# Antibody variants against a polyhydroxyalkanoic acid system protein

The target is the polyhydroxyalkanoic acid system protein from Xanthomonadaceae.

Target sequence: MPDIDIQHSHTMEPQQARAAVQDIADKLTERFGVVCRWDRDTLHFDRSGIEGQIEVAPSSLHVTATLGFLFAAMKGPIESELRRVLDKRFS

Starting Fv, with heavy chain (HC) and light chain (LC) each numbered sequentially: VH: QVQLVQSGAEVKKPGSSVKVSCKASGYTFTFEAINWVRQAPGQGLEYLGIITPYYGYTNYNEKFKGRVTITADKSTSTAYMELSSLRSEDTAVYYCARDVPPPPGTGGRVSVWGQGTMVTVSS VL: DVVMTQSPLSLPVTLGQPASISCRSSQSLVSSNGATSLYWFQQRPGQSPRRLIYQVSRRLSGVPDRFSGSGSGTDFTLKISRVEAEDVGVYYCMQDTQPPATFGQGTKLEIK

The predicted pose of the binder on its target:
């Protein structure tokens, strides 16, 4: 089971949803130092101690992330930032 | 150019404390995790702990629980590792290393380590 | 504690030849959440260590592609496809899947 598991609905067009997820990716890079890569409709993000993805479906997003032990204390901050940005961009 | 510059060597008596500084330059300090690792003479590496300065979260190797404190001062871009109740077994080179952030425009991760601080604990 | 055991501890290699370093953990490094936090570090003579690889196989920026990592579970390998003079040093594996984070004892790579 991933440490972070968020389902979030959206009503955006595919291109809009992808652009919004790219904005989220940019914030994750800035805040947590991850490297982001797209594979089809899934954004993968990772660094030492953090691995996750954002899957873009037609009407929902599925965000999962797994943390190494050294980064376990960042679960709360990462999840809060993800929920905040998701709520703001996909309200 | 990214650099981590550590404070100078220290000679300490058993039972005292040492505080090693690690000053970062070249990047925004607040978003980068700082790791602390030590190496006893002629020995391998041993992990001490980590701080994420933006969030202030720390994680410590439980071997050092109660003796190690890692802090950061964002205004000076400096992290600190304090080890108390020193023993002769604590004689080592102490390194700070930042967690691997992508540099601007590269998308890759970079490993940056301080030059090391020799701490000698002897009577 | 998870014990990380490296072999060999001393690795003399002819320039241009491949090198392989094994790292074995005393228990599985696959966490209940599916992650494997296994790293490789290099320490050249007289220098600070540097991280080469994270998450088993992902190279850091500036690490030549002749370095590759592989493995799963308890068995991991760092390979150098063609050893160069600059590769001399000590190599460490490290895990942070189970507390506390622990290093292997190191493998000294030398040119013979």
């Amino acid at each position: 089971m991933p440490d972070i598991d968020i389902q979030h609905s959206h009503t955006m067009e595919p291109q809009q949803a992808r652009a919004a997820v790219q904005d989220i990716a940019d914030k994750l890079t800035e805040r947590f130092g991850v490297v982001c890569r797209w594979d089809r409709d899934t954004l993968h993000f990772d660094r030492s101690g953090i691995e996750g993805q954002i899957e873009v479906a037609p009407s929902s997003l599925h965000v999962t992330a797994t943390l190494g032990f050294l980064f376990a204390a960042m679960k709360g901050p990462i999840e809060s930032e993800l929920r905040r940005v998701l709520d703001k961009r996909f309200s | 150019q990214v650099q981590l510059v550590q404070s100078g060597a220290e000679v300490k008596k058993p039972g005292s404390s040492v505080k090693v500084s690690c000053k970062a330059s070249g990047y925004t300090f607040t978003f980068e995790a700082i790791n602390w690792v030590r190496q006893a003479p002629g020995q391998g590496l041993e992990y001490l702990g980590i701080i994420t300065p933006y969030y202030g979260y720390t994680n410590y190797n439980e071997k050092f629980k109660g003796r190690v404190t890692i802090t950061a001062d964002k205004s000076t871009s400096t992290a600190y590792m304090e080890l108390s109740s020193l023993r002769s077994e604590d004689t080592a080179v102490y390194y700070c290393a930042r967690d691997v952030p992508p540099p601007p425009g590269t998308g890759g991760r970079v490993s940056v380590w301080g030059q090391g601080t020799m701490v000698t604990v002897s009577s | 504690d998870v014990v990380m055991t490296q072999s060999p501890l001393s690795l003399p290699v002819t320039l241009g030849q491949p090198a392989s370093i094994s790292c074995r953990s005393s228990q599985s490094l696959v966490s209940s959440n599916g992650a494997t936090s296994l790293y490789w570090f290099q320490q050249r003579p007289g220098q600070s260590p540097r991280r080469l690889i994270y998450q088993v196989s992902r190279r850091l920026s500036g690490v030549p592609d002749r370095f590759s990592g592989s493995g799963s579970g308890t068995d991991f390998t760092l390979k150098i496809s063609r050893v160069e003079a600059e590769d001399v040093g000590v190599y460490y594996c490290m895990q942070d899947t189970q507390p506390p984070a622990t290093f292997g004892q190191g493998t000294k790579l030398e040119i013979k």

All structures and binding effects described here are computed predictions, with no laboratory measurement behind them.

## 1. LC Tyr54Asp and LC Asp96Met

With LC Tyr54Asp in the framework and LC Asp96Met in CDR-L3, computed binding goes down. In the parent, LC Tyr54 hydrogen-bonds to target Asp46 and lies against Arg47 and Ser48, while LC Asp96 contacts target Leu70. The variant cannot be placed reliably, so its contacts offer no explanation. The starting design remains the parent.

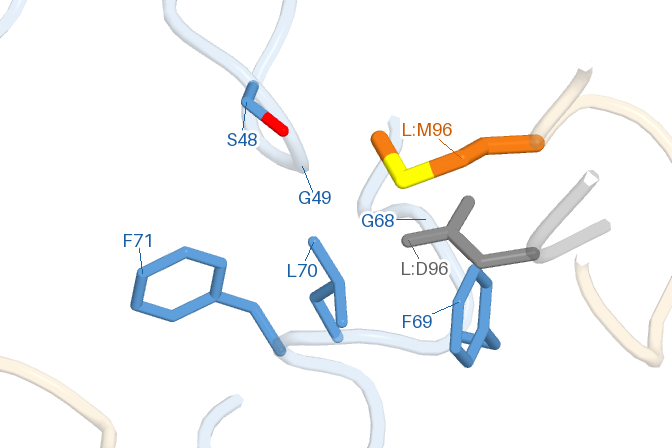
LC Asp96Met near target Gly68 to Phe71, with the old side chain gray, the new one orange and target residues blue. These views use one predicted model apiece and draw its polar contacts as dashes; the text follows the consensus of the predictions, so the two can differ.

## 2. LC Ser37Phe

LC Ser37Phe in CDR-L1 makes the modelled interaction much stronger. Serine only grazes target Gly68, whereas phenylalanine covers Gly49, Ile50, Thr66, Leu67 and Gly68. The ring probably fills space over the two glycines, outweighing some hydrogen bonds lost nearby. This variant becomes the parent.

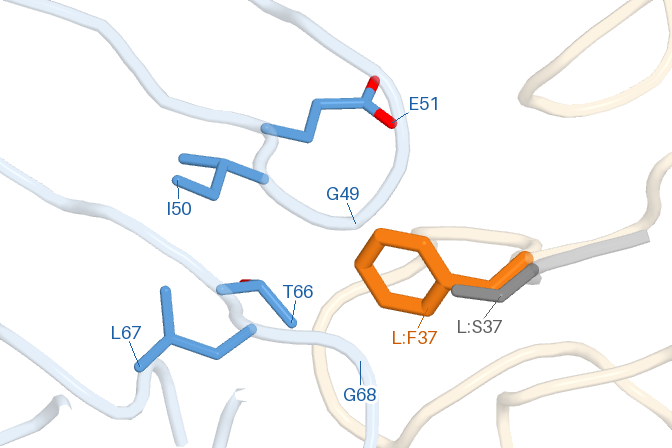
LC Ser37Phe among target Gly49 to Glu51 and Thr66 to Gly68.

## 3. HC Tyr54Asp and LC Gln55Trp

Combining HC Tyr54Asp in CDR-H2 with LC Gln55Trp in CDR-L2 is far inferior by the score. HC Tyr54 gives up only a faint contact with target Arg31. LC Gln55 hydrogen-bonds to the backbone of target Arg47 and Ile50; tryptophan instead rests on Glu51, and LC Phe37 loses target Ile50. Replacing those bonds with bulk is the likelier cause, though neither change is tested alone.

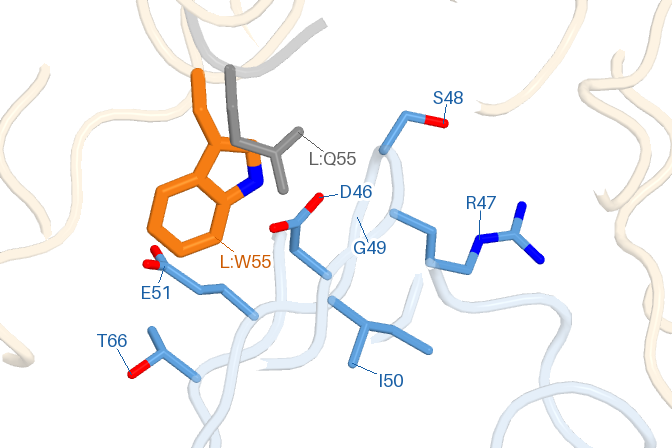
LC Gln55Trp beside target Asp46 to Glu51.

## 4. LC Tyr54Glu and LC Arg58Tyr

The modelled interaction gets weaker with LC Tyr54Glu and, in CDR-L2, LC Arg58Tyr. Target Asp46 loses both its hydrogen bond from LC Tyr54 and its salt bridge with LC Arg58. The new tyrosine finds no lasting partner. The glutamate touches only target Ser48 and may be repelled by Asp46.

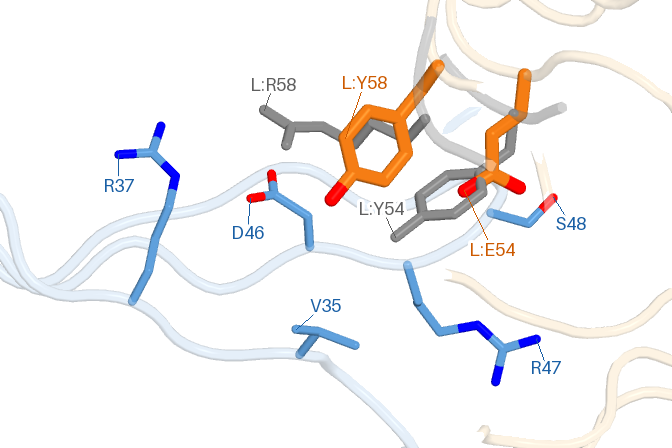
LC Tyr54Glu and LC Arg58Tyr near target Arg37 and Asp46 to Ser48.

## 5. LC Met94Val and LC Pro99Ile

A variant carrying LC Met94Val and LC Pro99Ile in CDR-L3 is less likely to bind, by the model. Valine loses methionine's marginal contact with target Leu70, while isoleucine meets Phe69 as proline does. LC Asp96 stops packing against target Phe69, and HC Tyr55 against target Met74, so the branched side chains may shift the overall fit.

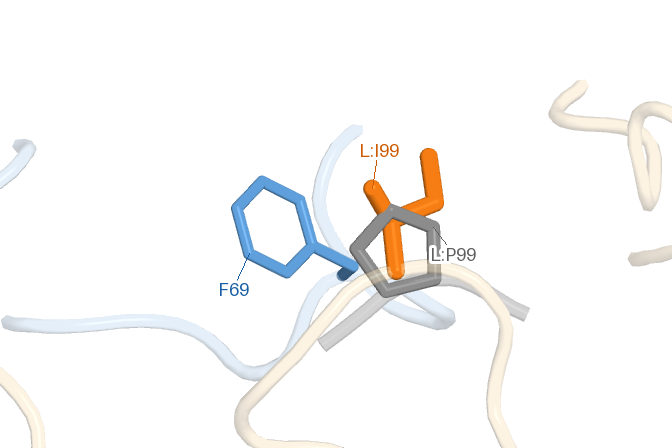
LC Pro99Ile next to target Phe69.

## 6. HC Gly108Met and LC Arg58Asn

HC Gly108Met in CDR-H3, together with LC Arg58Asn, leaves computed binding about level, and the parent stays. The glycine skims target Val35, and neither new residue holds a contact. The lost salt bridge from LC Arg58 to target Asp46 thus seems dispensable, perhaps because repulsion from target Arg37 disappears with it.

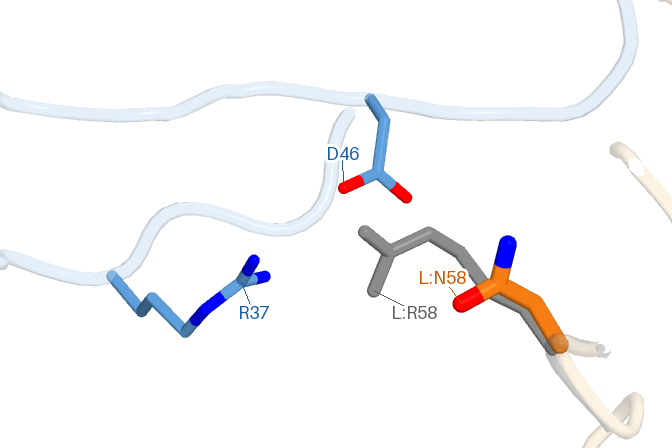
LC Arg58Asn near target Arg37 and Asp46.

## 7. LC Asp96Asn

LC Asp96Asn sends computed binding sharply down. Aspartate's side chain hydrogen-bonds to the backbone of target Phe69 and Leu70. Asparagine keeps the main-chain bond to Phe69 but loses both side-chain bonds. A carboxylate can accept from two neighbouring backbone NH groups, an arrangement that the similarly sized amide apparently cannot match.

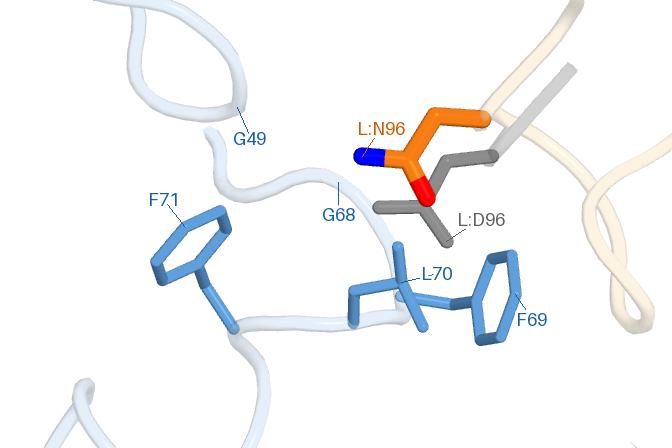
LC Asp96Asn beside target Gly68 to Phe71.

## 8. LC Ser32Gly and LC Pro99Gly

LC Ser32Gly in CDR-L1 plus LC Pro99Gly is superior by the score, and both changes carry forward. Serine's hydrogen bond to the backbone of target Met1 and proline's packing against target Phe69 each fade to a light touch. These contacts do not explain the gain; glycine may let the loops settle more comfortably.

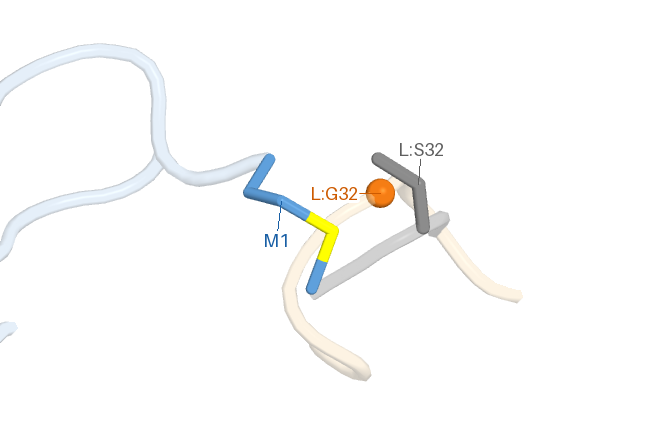
LC Ser32Gly next to target Met1.

## 9. HC Asp99Trp

HC Asp99Trp in CDR-H3 makes the design far less likely to bind, by the model. Aspartate hydrogen-bonds to target Ser48. Tryptophan spreads across target Arg47, Ser48, Gly49 and Phe71 without that bond, and LC Arg51 loses target Ser48. This site appears to need a small polar partner more than extra packing.

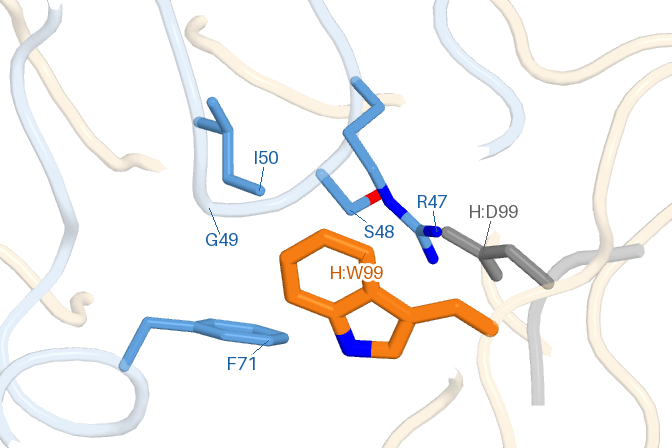
HC Asp99Trp among target Arg47 to Ile50 and Phe71.

## 10. LC Ala35Ser

LC Ala35Ser in CDR-L1 is comparable to the parent by the score and is not kept. Both residues sit against target Thr66, and the added hydroxyl gains no bond to the target.

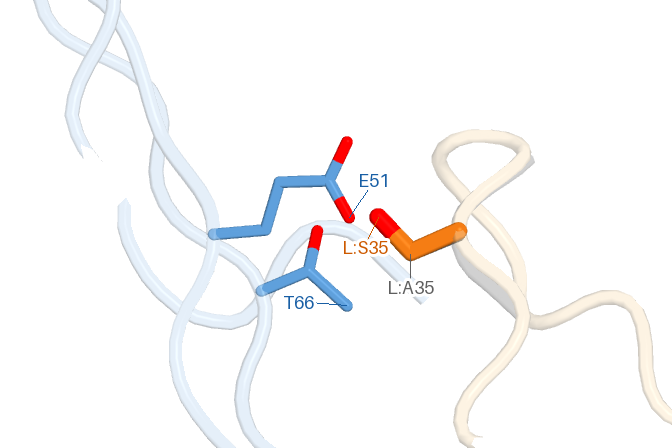
LC Ala35Ser near target Glu51 and Thr66.

## 11. LC Tyr39Lys

With LC Tyr39Lys in CDR-L1, the modelled interaction weakens. Tyrosine lies against target Ser48 and hydrogen-bonds to the Gly49 backbone. Lysine bonds to target Ser48 instead, while HC Asp99 loses its own bond to that serine. The new bond may come at the expense of a better network.

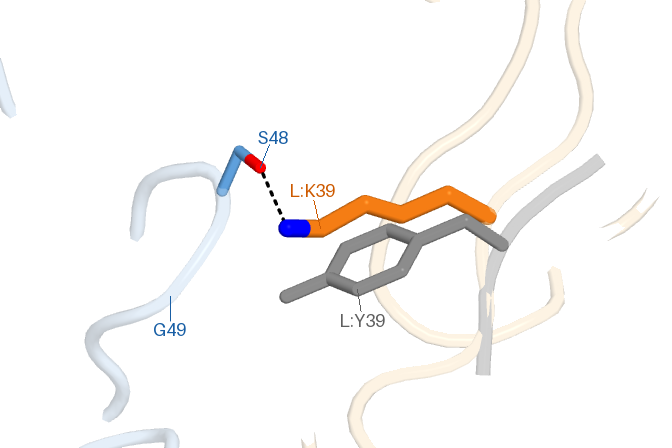
LC Tyr39Lys beside target Ser48 and Gly49.

## 12. HC Tyr54Asp and HC Tyr57Trp

Computed binding hardly moves with HC Tyr54Asp and HC Tyr57Trp in CDR-H2, so the parent stands. Either ring at HC 57 covers target Ala73, Met74 and Pro77. HC 54 loses its faint contact with target Arg31, which gains a hydrogen bond with HC Tyr55. Tolerance of the aspartate here further implicates LC Gln55Trp in variant 3.

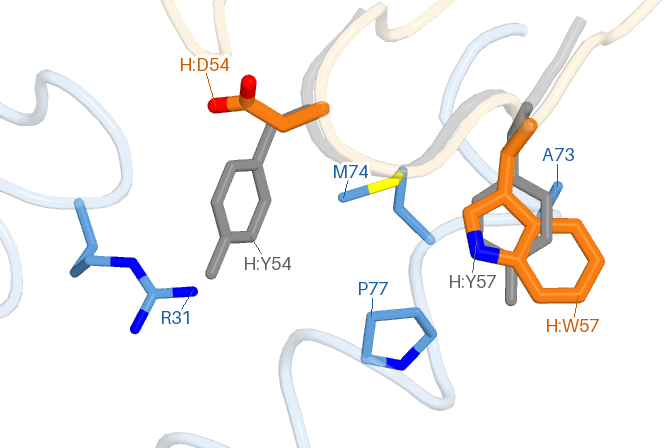
HC Tyr54Asp and HC Tyr57Trp with target Arg31, Ala73, Met74 and Pro77.

## 13. LC Gln98Val

LC Gln98Val in CDR-L3 is about as likely to bind as the parent, by the model, and is not adopted. Either side chain merely brushes target Phe69, suggesting a peripheral position.

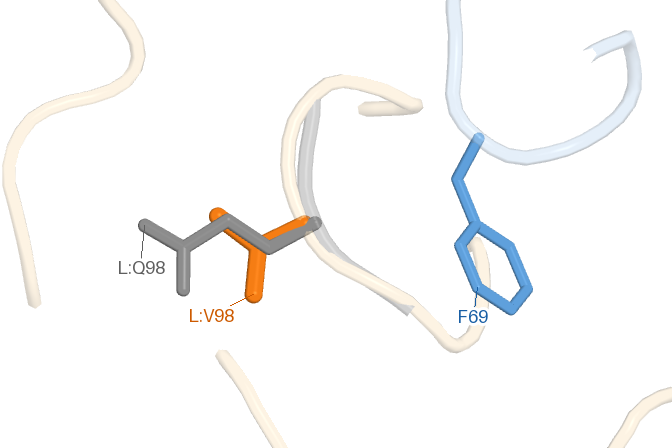
LC Gln98Val near target Phe69.

## 14. HC Arg109Leu

HC Arg109Leu in CDR-H3 raises computed binding and joins the parent. Arginine hydrogen-bonds to the backbone of target Gly33 but brings its positive charge close to target Arg47. Leucine gives up the bond and still packs against both residues. Relief of charge repulsion plausibly outweighs that loss.

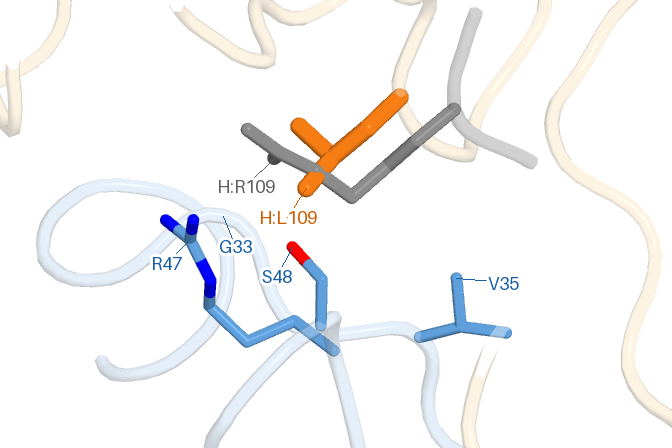
HC Arg109Leu among target Gly33, Val35, Arg47 and Ser48.

## 15. HC Glu32Gln and HC Gly108Lys

Adding HC Glu32Gln in CDR-H1 and HC Gly108Lys strengthens the modelled interaction, and both are kept. Glutamate has no stable contact, whereas glutamine lightly touches target Thr29, Glu30, Gly33 and Arg47. Lysine, like glycine, only skims target Val35. HC Phe31 also shifts from target Phe32 and Met74 to Glu30 and Arg31. Removing a negative charge near target Glu30 may help, but the two changes cannot be separated.

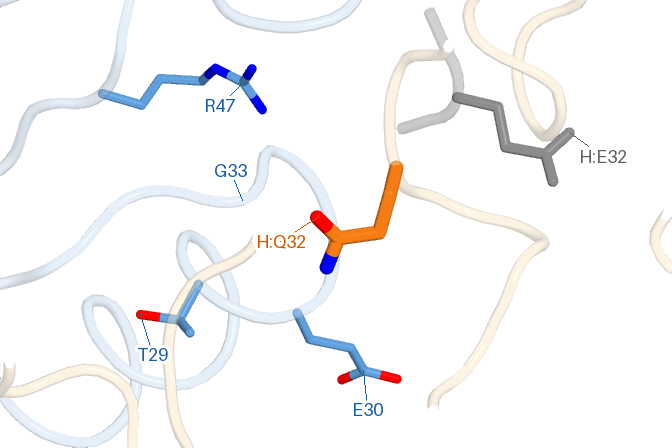
HC Glu32Gln near target Thr29, Glu30, Gly33 and Arg47.

## 16. LC Asn33Ala

LC Asn33Ala in CDR-L1 leaves the modelled interaction essentially unchanged, and the parent stays. Alanine still contacts target Pro2 and Thr66 but lacks asparagine's hydrogen bond to the Met1 backbone. That bond seems to matter little, although a new one between HC Tyr54 and target Arg31 may compensate.

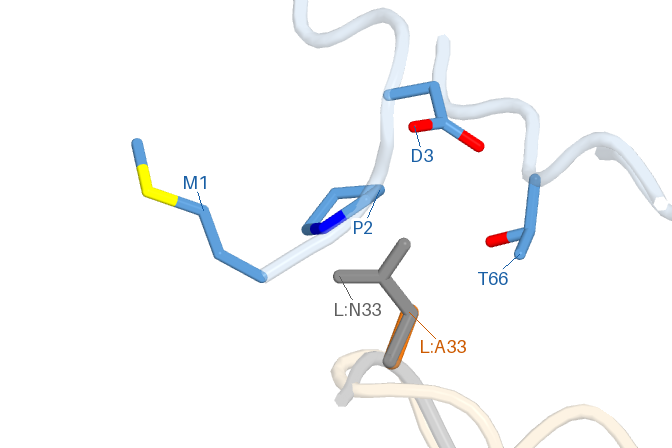
LC Asn33Ala beside target Met1 to Asp3 and Thr66.

## What the target wants from a binder

The best design, far superior to the start by the score, carries LC Ser32Gly, Ser37Phe and Pro99Gly with HC Glu32Gln, Gly108Lys and Arg109Leu.

Its sequence: VH: QVQLVQSGAEVKKPGSSVKVSCKASGYTFTFQAINWVRQAPGQGLEYLGIITPYYGYTNYNEKFKGRVTITADKSTSTAYMELSSLRSEDTAVYYCARDVPPPPGTGKLVSVWGQGTMVTVSS VL: DVVMTQSPLSLPVTLGQPASISCRSSQSLVSGNGATFLYWFQQRPGQSPRRLIYQVSRRLSGVPDRFSGSGSGTDFTLKISRVEAEDVGVYYCMQDTQGPATFGQGTKLEIK

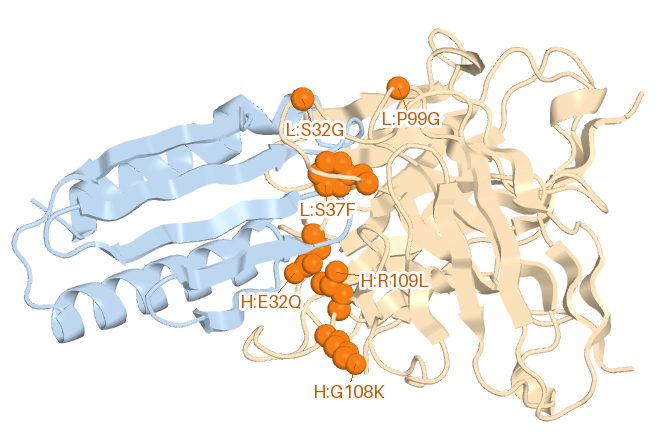
The final complex, with the target pale blue, the binder pale orange and side chains that differ from the start as orange spheres.

The predictions favor an aromatic ring at LC 37 over target Gly49 and Gly68, aspartate at LC 96 beside the target's Phe69–Leu70 backbone, and nonpolar leucine at HC 109 against target Arg47. Along target Asp46 to Ile50, they favor keeping the hydrogen-bonding residues HC Asp99 and LC Tyr39, and probably LC Tyr54 and LC Gln55, which are changed only in pairs. Tyrosine or tryptophan at HC 57 appears to suit the helical patch around target Met74.

The paired glycines at LC 32 and 99 are also favored, as is HC Gln32 with HC Lys108, though individual contributions are unknown. The predictions argue against bulk that displaces hydrogen bonds around target Ser48, an amide at LC 96, positive charge at HC 109 and, less certainly, an acid at LC 54.